The target is a death domain-containing protein from Burkholderiaceae.

Target sequence: MIAYLSERENIVEQVNAICLRLFDTWCETRSVTLLAYLMHCWPLVDSTPDALRRLGETMHDLRRYHADQMDDRGFQTLCEMADLLDELIGHPARAVRLVAVGEATE

Starting nanobody, numbered sequentially along the chain: QVQLQESGGGLVQAGGSLRLSCAASGITVSSAIPAWYRQTPGKQRERIAIIINGVPISYVDSVKGRFTISRDDAKNTMYLQMNSLIPEDTAVYYCNLLRLAGGILDDFWGRGTQVTVSS

The predicted pose of the binder on its target:
């Protein structure tokens, strides 16, 4: 289904955009540990459930164990990505609808 | 000894095009993260674009659709194609390679090349 593939591609694009914002922030702050975690699980080679789950677990670990190395904006950005990944991984039907809703913004 | 050497800058008329090149030695471009920056006098250096393998390239809004970042791994060189130039593009342009290896983050910068866009 063309709409299904487009919705999935949109989620991957959003994840990559968020990861790039984190990359920018952490390069500016020279946050080497955070960058190492990020670059271990990103870029996504594909959007397999295992790849998305690993990224989600990494974002959780960063928030839990390395929050002291990031500012509030970095932390909120991780929360945004975690929420998006959770909807995609944990709720397949809702994840498809989430992508469609994101496209309908006006 | 890592060296980045920019070329292709200069004076160009508004509406014109330039292609900047950045040849690298002492570091492999394919093992690093290439980017182009620019800086106008009195302002902070601004990243125009960055190449991360597997990520669609995003450009700062002011150059989107006009500039294209690329690399040629065989020549160990990165490029910035600049089309439809406007006077606001006048700046010193820097190439940058970022390398994250072994828990160490290294920045390597070129000397910069002046681009001047005349009316």

Every structure and outcome below comes from computation, and no affinity has been measured.

## Mutant 1: D106→E

D106→E, in the binder's CDR3, is predicted to be tolerated, with no gain. Neither aspartate nor glutamate keeps up a contact with the target, so lengthening the acid probably gives it nothing new to work with. The starting sequence remains the working design.

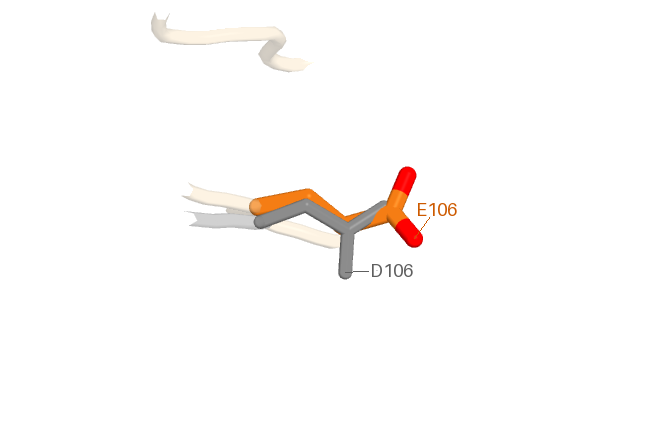
The D106→E swap, with no target residue near enough to draw; in the close-ups, the old side chain is gray, the new one orange and target residues blue. Dashes in these pictures mark polar contacts in a single prediction; the text counts only contacts that most of the models share.

## Mutant 2: I52→V

With I52→V in CDR2, the nanobody is predicted to bind worse. The isoleucine rests against the target's F23, W42 and P43, a nonpolar patch where a helix meets a loop. With valine, the complex cannot be placed reliably. Valine keeps the branching but is a carbon shorter, so it may fill the patch incompletely. I52 stays.

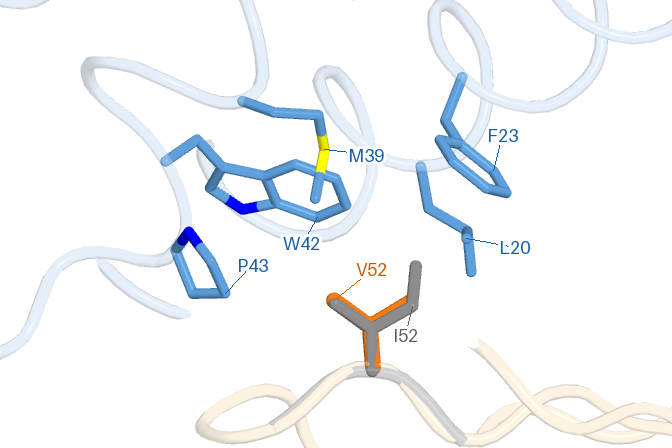
I52→V laid onto the earlier design's pose, with target L20, F23, M39, W42 and P43.

## Mutant 3: I104→R

The CDR3 swap I104→R comes out ahead in the prediction. Both side chains only graze target V32, and the arginine forms no salt bridge. Next door, however, binder L105 gains contact with target C27. A charged residue may suit this peripheral position better than a hydrophobic one and let the loop settle differently, though the contacts do not establish that. R104 enters the working design.

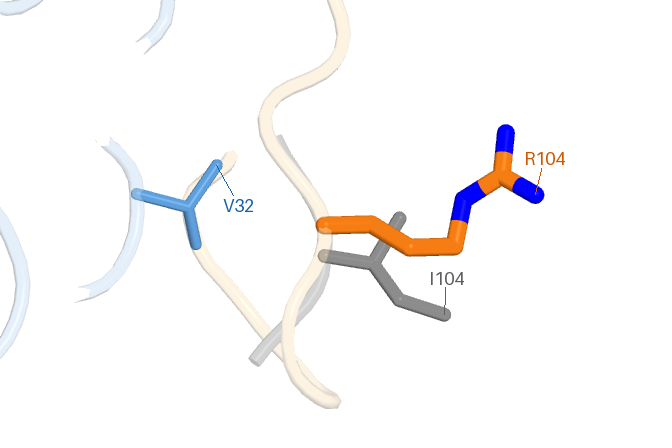
I104→R beside target V32.

## Mutant 4: L100→M

L100→M leaves the modelled interface about as good as before. In the working design, this CDR3 leucine lies against target L35 and M39. Methionine retains these and also reaches V32 and A36. Either nonpolar side chain seems to serve on this greasy helix face, and the wider reach brings no advantage, so leucine is kept.

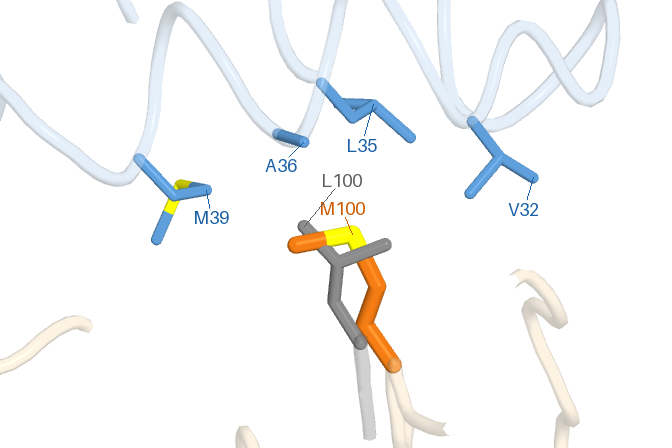
L100→M with target V32, L35, A36 and M39.

## Mutant 5: L100→R

At the same position, L100→R is predicted to be severely damaging. The leucine's contacts with target L35 and M39 give way to a complex with no dependable arrangement. Since methionine is accepted, the likely problem is putting a bulky charged group against a hydrophobic surface, where it would shed water without finding a partner. The swap is dropped.

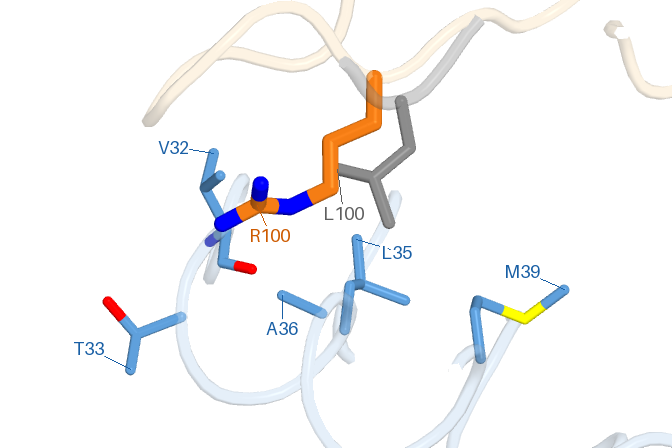
L100→R laid onto the earlier design's pose, with target V32, T33, L35, A36 and M39.

## Mutant 6: L105→V

The modelled interface deteriorates with L105→V. This CDR3 leucine spans target C27, R30 and L35, whereas the valine mutant yields no trustworthy binding geometry. Valine is shorter and branches closer to the backbone, so it may fail to reach across these residues. The working design retains L105.

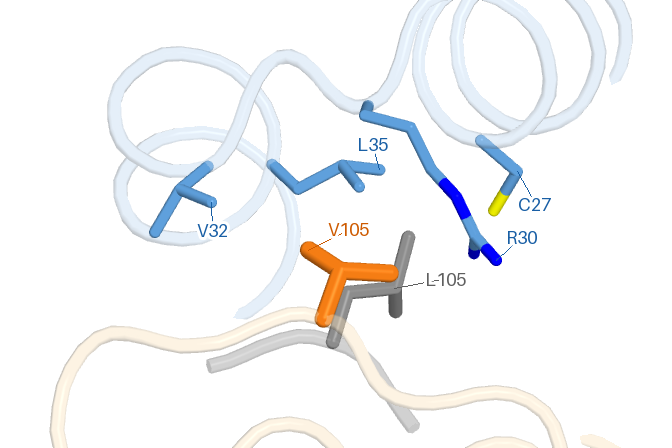
L105→V with target C27, R30, V32 and L35.

## Mutant 7: P56→V

P56→V, in CDR2, is predicted to bind better. The proline only brushes target N16, and valine has no lasting contact at all, so the visible changes lie elsewhere. Binder I33 and I52 now meet target M39, and binder N53 hydrogen-bonds to the M39 backbone, while binder V55 loses target W42. Removing the proline's backbone constraint plausibly lets CDR2 seat itself more closely around M39. V56 is carried forward alongside R104.

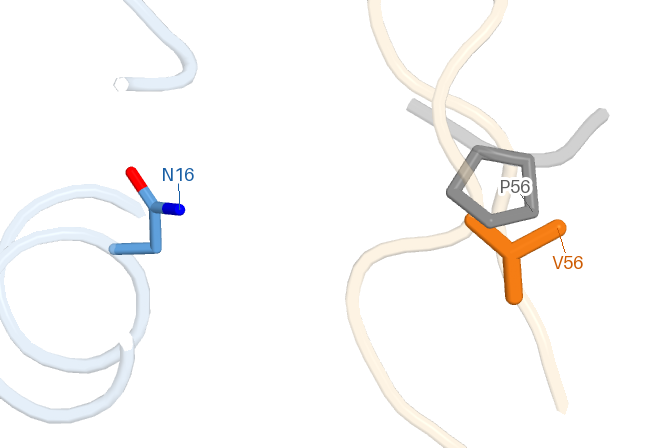
P56→V near target N16.

## Mutant 8: R104→K

R104→K makes no appreciable difference to the prediction. Lysine, like arginine, just skims target V32. Their equivalence suggests that the earlier gain at this CDR3 position does not need arginine's particular head group, and that another long, positively charged side chain will do. R104 remains in place.

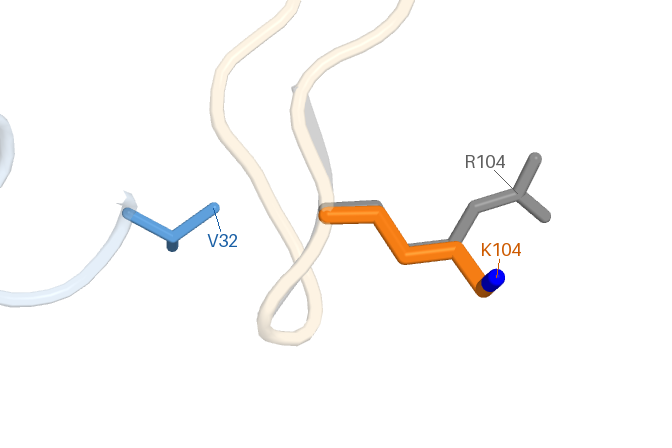
R104→K beside target V32.

## Mutant 9: N53→P

The N53→P mutant comes out behind in the prediction. In CDR2, the asparagine hydrogen-bonds to the backbone of target M39 and W42; proline cannot donate such bonds and makes only glancing contact with M39 and P43. Its neighbours lose ground too: binder I52 parts from target M39, binder V55 from P43 and binder I57 from W42. The missing bonds and a stiffer backbone could both unsettle the loop. N53 is retained.

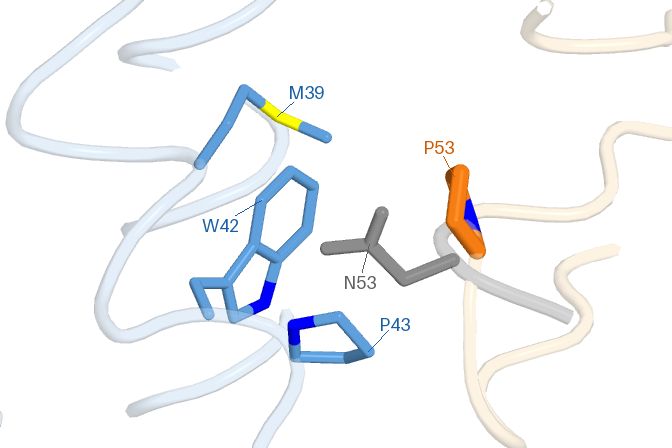
N53→P with target M39, W42 and P43.

## Mutant 10: G103→D

Introducing an acid into CDR3 with G103→D is predicted to be neutral. Glycine sits at the fringe of target V32, and aspartate is no more engaged. The position apparently has room for a side chain but offers the charge no partner on the target. The working design keeps glycine.

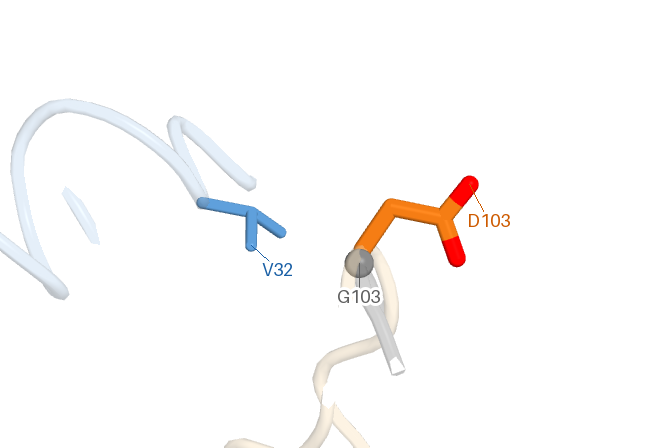
G103→D near target V32.

## Mutant 11: G103→E

The longer acid, G103→E, also finishes level with the working design in the prediction. Despite its extra reach, glutamate has the same marginal contact with target V32 as glycine. Together, the two acids suggest that this part of the loop does not depend on glycine's small size or flexibility. The swap is not adopted.

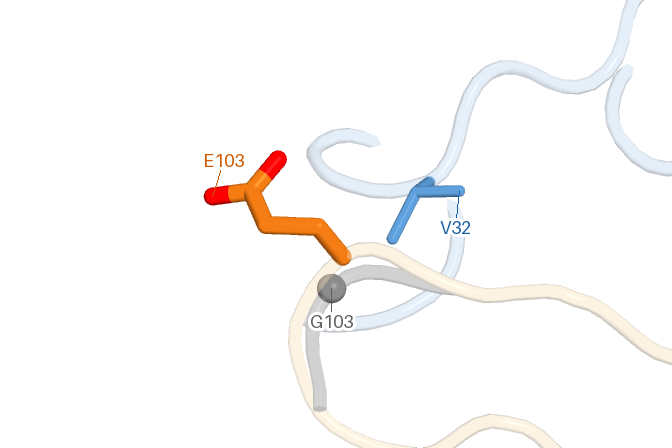
G103→E near target V32.

## Mutant 12: N53→F

N53→F is predicted to weaken binding. Phenylalanine lays its ring against target M39 and P43, but gives up the asparagine's hydrogen bonds to the M39 and W42 backbone, and binder I52 again loses M39. Proline and phenylalanine differ greatly in shape, yet both remove those bonds and both fall behind. The inference is that this spot needs a polar partner for the target's backbone, even amid hydrophobic side chains. Asparagine stays.

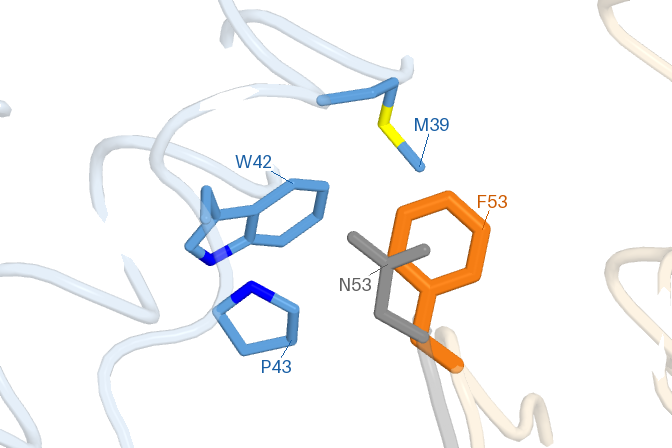
N53→F with target M39, W42 and P43.

## Mutant 13: S58→G

The modelled interface improves with S58→G in CDR2. Serine and glycine each make only faint contact with target L20, and the one change elsewhere is that binder L105 loses target L35. These contacts do not explain the gain, although extra backbone freedom beside binder I57 is a possibility. G58 joins V56 and R104 in the working design.

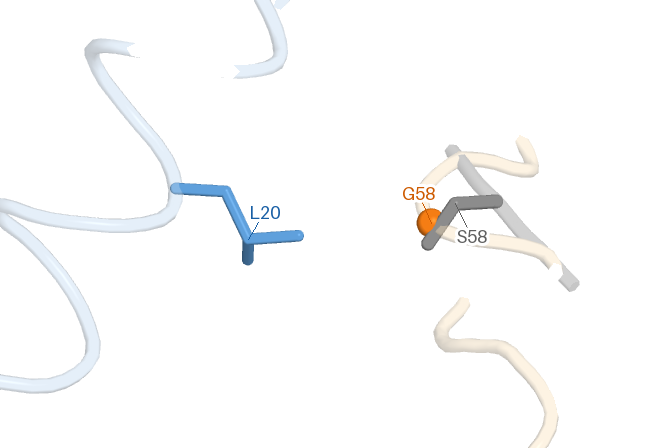
S58→G near target L20.

## Mutant 14: I52→L

I52→L falls behind the working design in the prediction. Leucine touches the same target residues as isoleucine, namely F23, M39, W42 and P43, so the loss cannot be traced to a missing partner. The two side chains are equally large but branch at different carbons, which suggests that the exact fit matters at this CDR2 position. Isoleucine is kept.

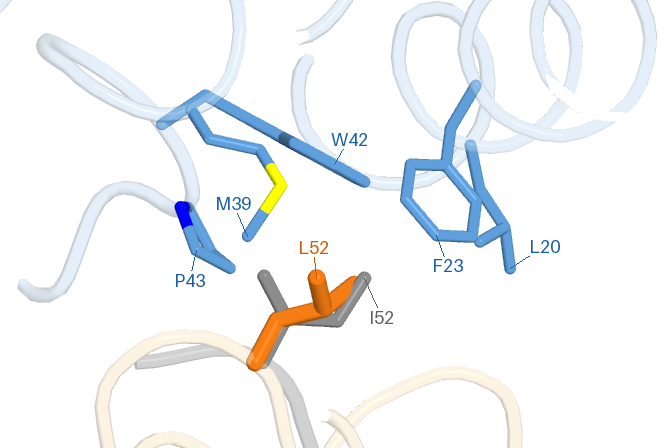
I52→L with target L20, F23, M39, W42 and P43.

## Mutant 15: L98→W

The much bulkier L98→W, in CDR3, is predicted to bind about equally well. Leucine contacts target F23, and tryptophan extends this to C27 and R30. In addition, binder I50 reaches target L20, while binder L105 regains L35 and forms a backbone hydrogen bond to R30. There appears to be room for the ring, but the added contacts bring no net benefit. The working design is unchanged.

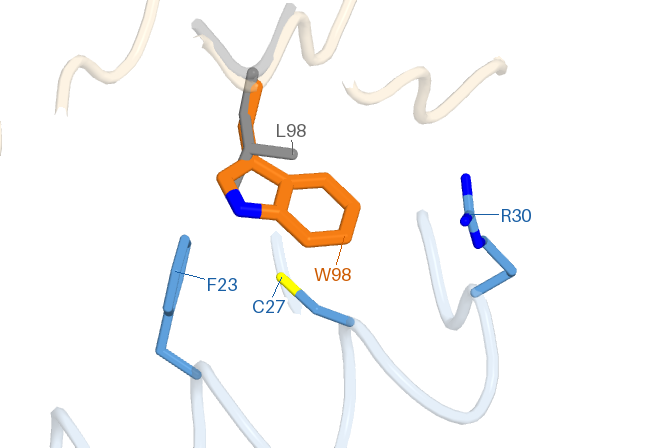
L98→W with target F23, C27 and R30.

## Mutant 16: I52→T

With I52→T, the modelled interface deteriorates sharply. Threonine holds on to target M39 and P43 but loses the aromatic F23 and W42, and binder I57 slips off target L20. New contacts from binder L100 to target A36 and from binder L105 to L35 do not compensate. Threonine is about the size of valine and carries a hydroxyl, so it probably both underfills the patch and adds unwelcome polarity. I52 is left as it is.

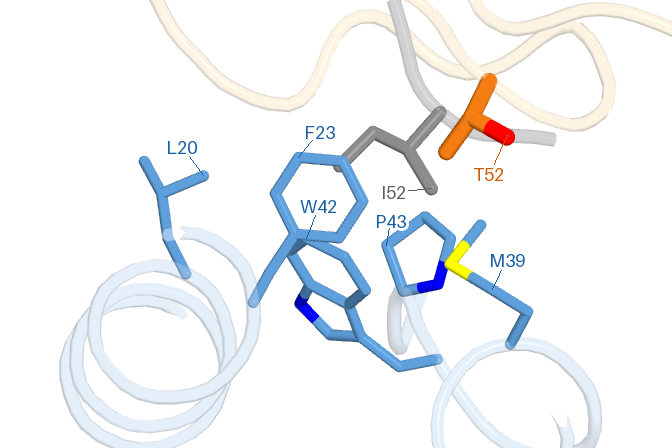
I52→T with target L20, F23, M39, W42 and P43.

## Mutant 17: I57→W

I57→W is predicted to bind far worse. This CDR2 isoleucine bridges target L20 on the helix and W42 and P43 in the loop. Tryptophan keeps L20 and picks up N16 but abandons both loop residues, while binder L105 recovers target L35. The ring seems too large for the space that isoleucine occupies and so lies along the helix instead. The swap is discarded.

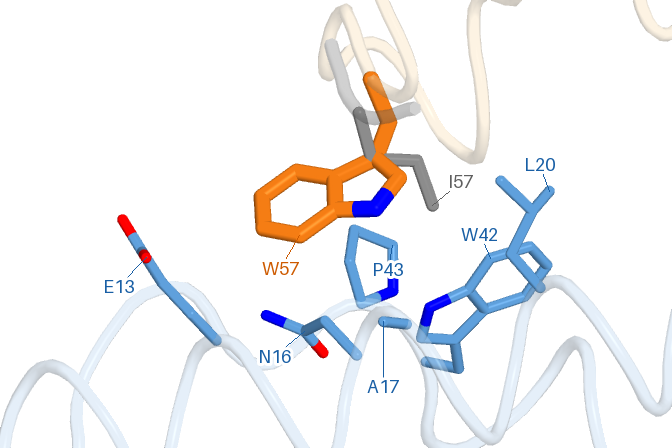
I57→W with target E13, N16, A17, L20, W42 and P43.

## Mutant 18: L98→V

Shrinking the side chain with L98→V is predicted to be tolerated, without improving anything. Valine loses the leucine's contact with target F23 and finds no other steady partner, while binder L105 gains a backbone hydrogen bond to target R30. As both tryptophan and valine match leucine overall, this CDR3 position probably contributes little through its own packing. L98 is retained.

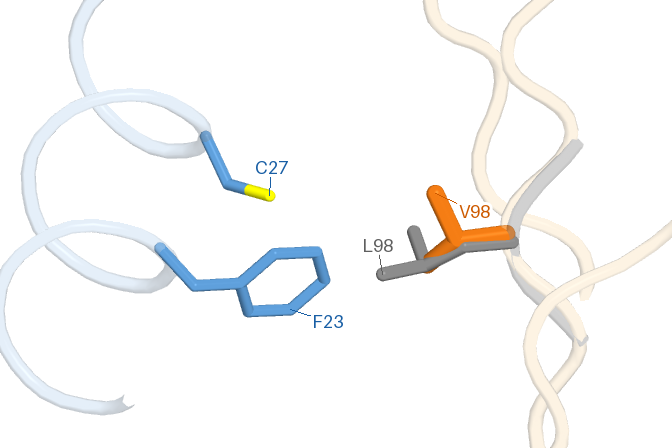
L98→V with target F23 and C27.

## The design and its target

The best design overall carries P56→V/S58→G/I104→R. It comes out far ahead of the starting nanobody in the prediction, and its interface is modelled with confidence.

Final sequence: QVQLQESGGGLVQAGGSLRLSCAASGITVSSAIPAWYRQTPGKQRERIAIIINGVVIGYVDSVKGRFTISRDDAKNTMYLQMNSLIPEDTAVYYCNLLRLAGGRLDDFWGRGTQVTVSS

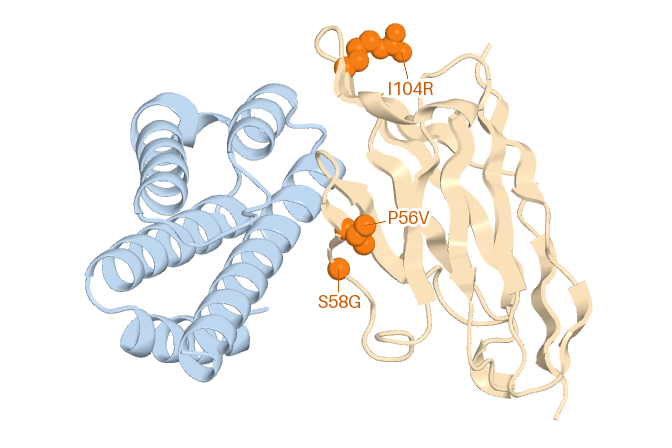
The whole final complex, with the target pale blue, the binder pale orange and the side chains that differ from the start as orange spheres.

The predictions favor closely fitted aliphatic side chains over the target's hydrophobic surface. Binder I52, against target F23, M39, W42 and P43, is particularly selective: shorter, differently branched and polar replacements all do worse. Binder I57 links target L20 to W42 and P43, and a large aromatic should be avoided there. Between these isoleucines in sequence, binder N53 supplies hydrogen bonds to the target's M39 and W42 backbone, for which neither proline nor phenylalanine substitutes.

In CDR3, the predictions favor leucine or methionine at position 100, by target V32 and L35, and strongly disfavor arginine. Position 105, on target C27 and R30, prefers leucine to the shorter valine. Binder I33, I50 and V55 add nonpolar contacts, and salt bridges join binder R47 to target D24 and binder D107 to target R30, although none of these residues is varied here.

Binder positions 98, 103 and 106 accept the swaps tried without rewarding them. The predicted gains all arise where the binder has little direct contact with the target: valine in place of proline at 56, glycine at 58, and arginine at 104, where lysine does as well. For this target, the predictions favor preserving the fitted hydrophobic residues and the backbone hydrogen bonds while adjusting the positions beside them.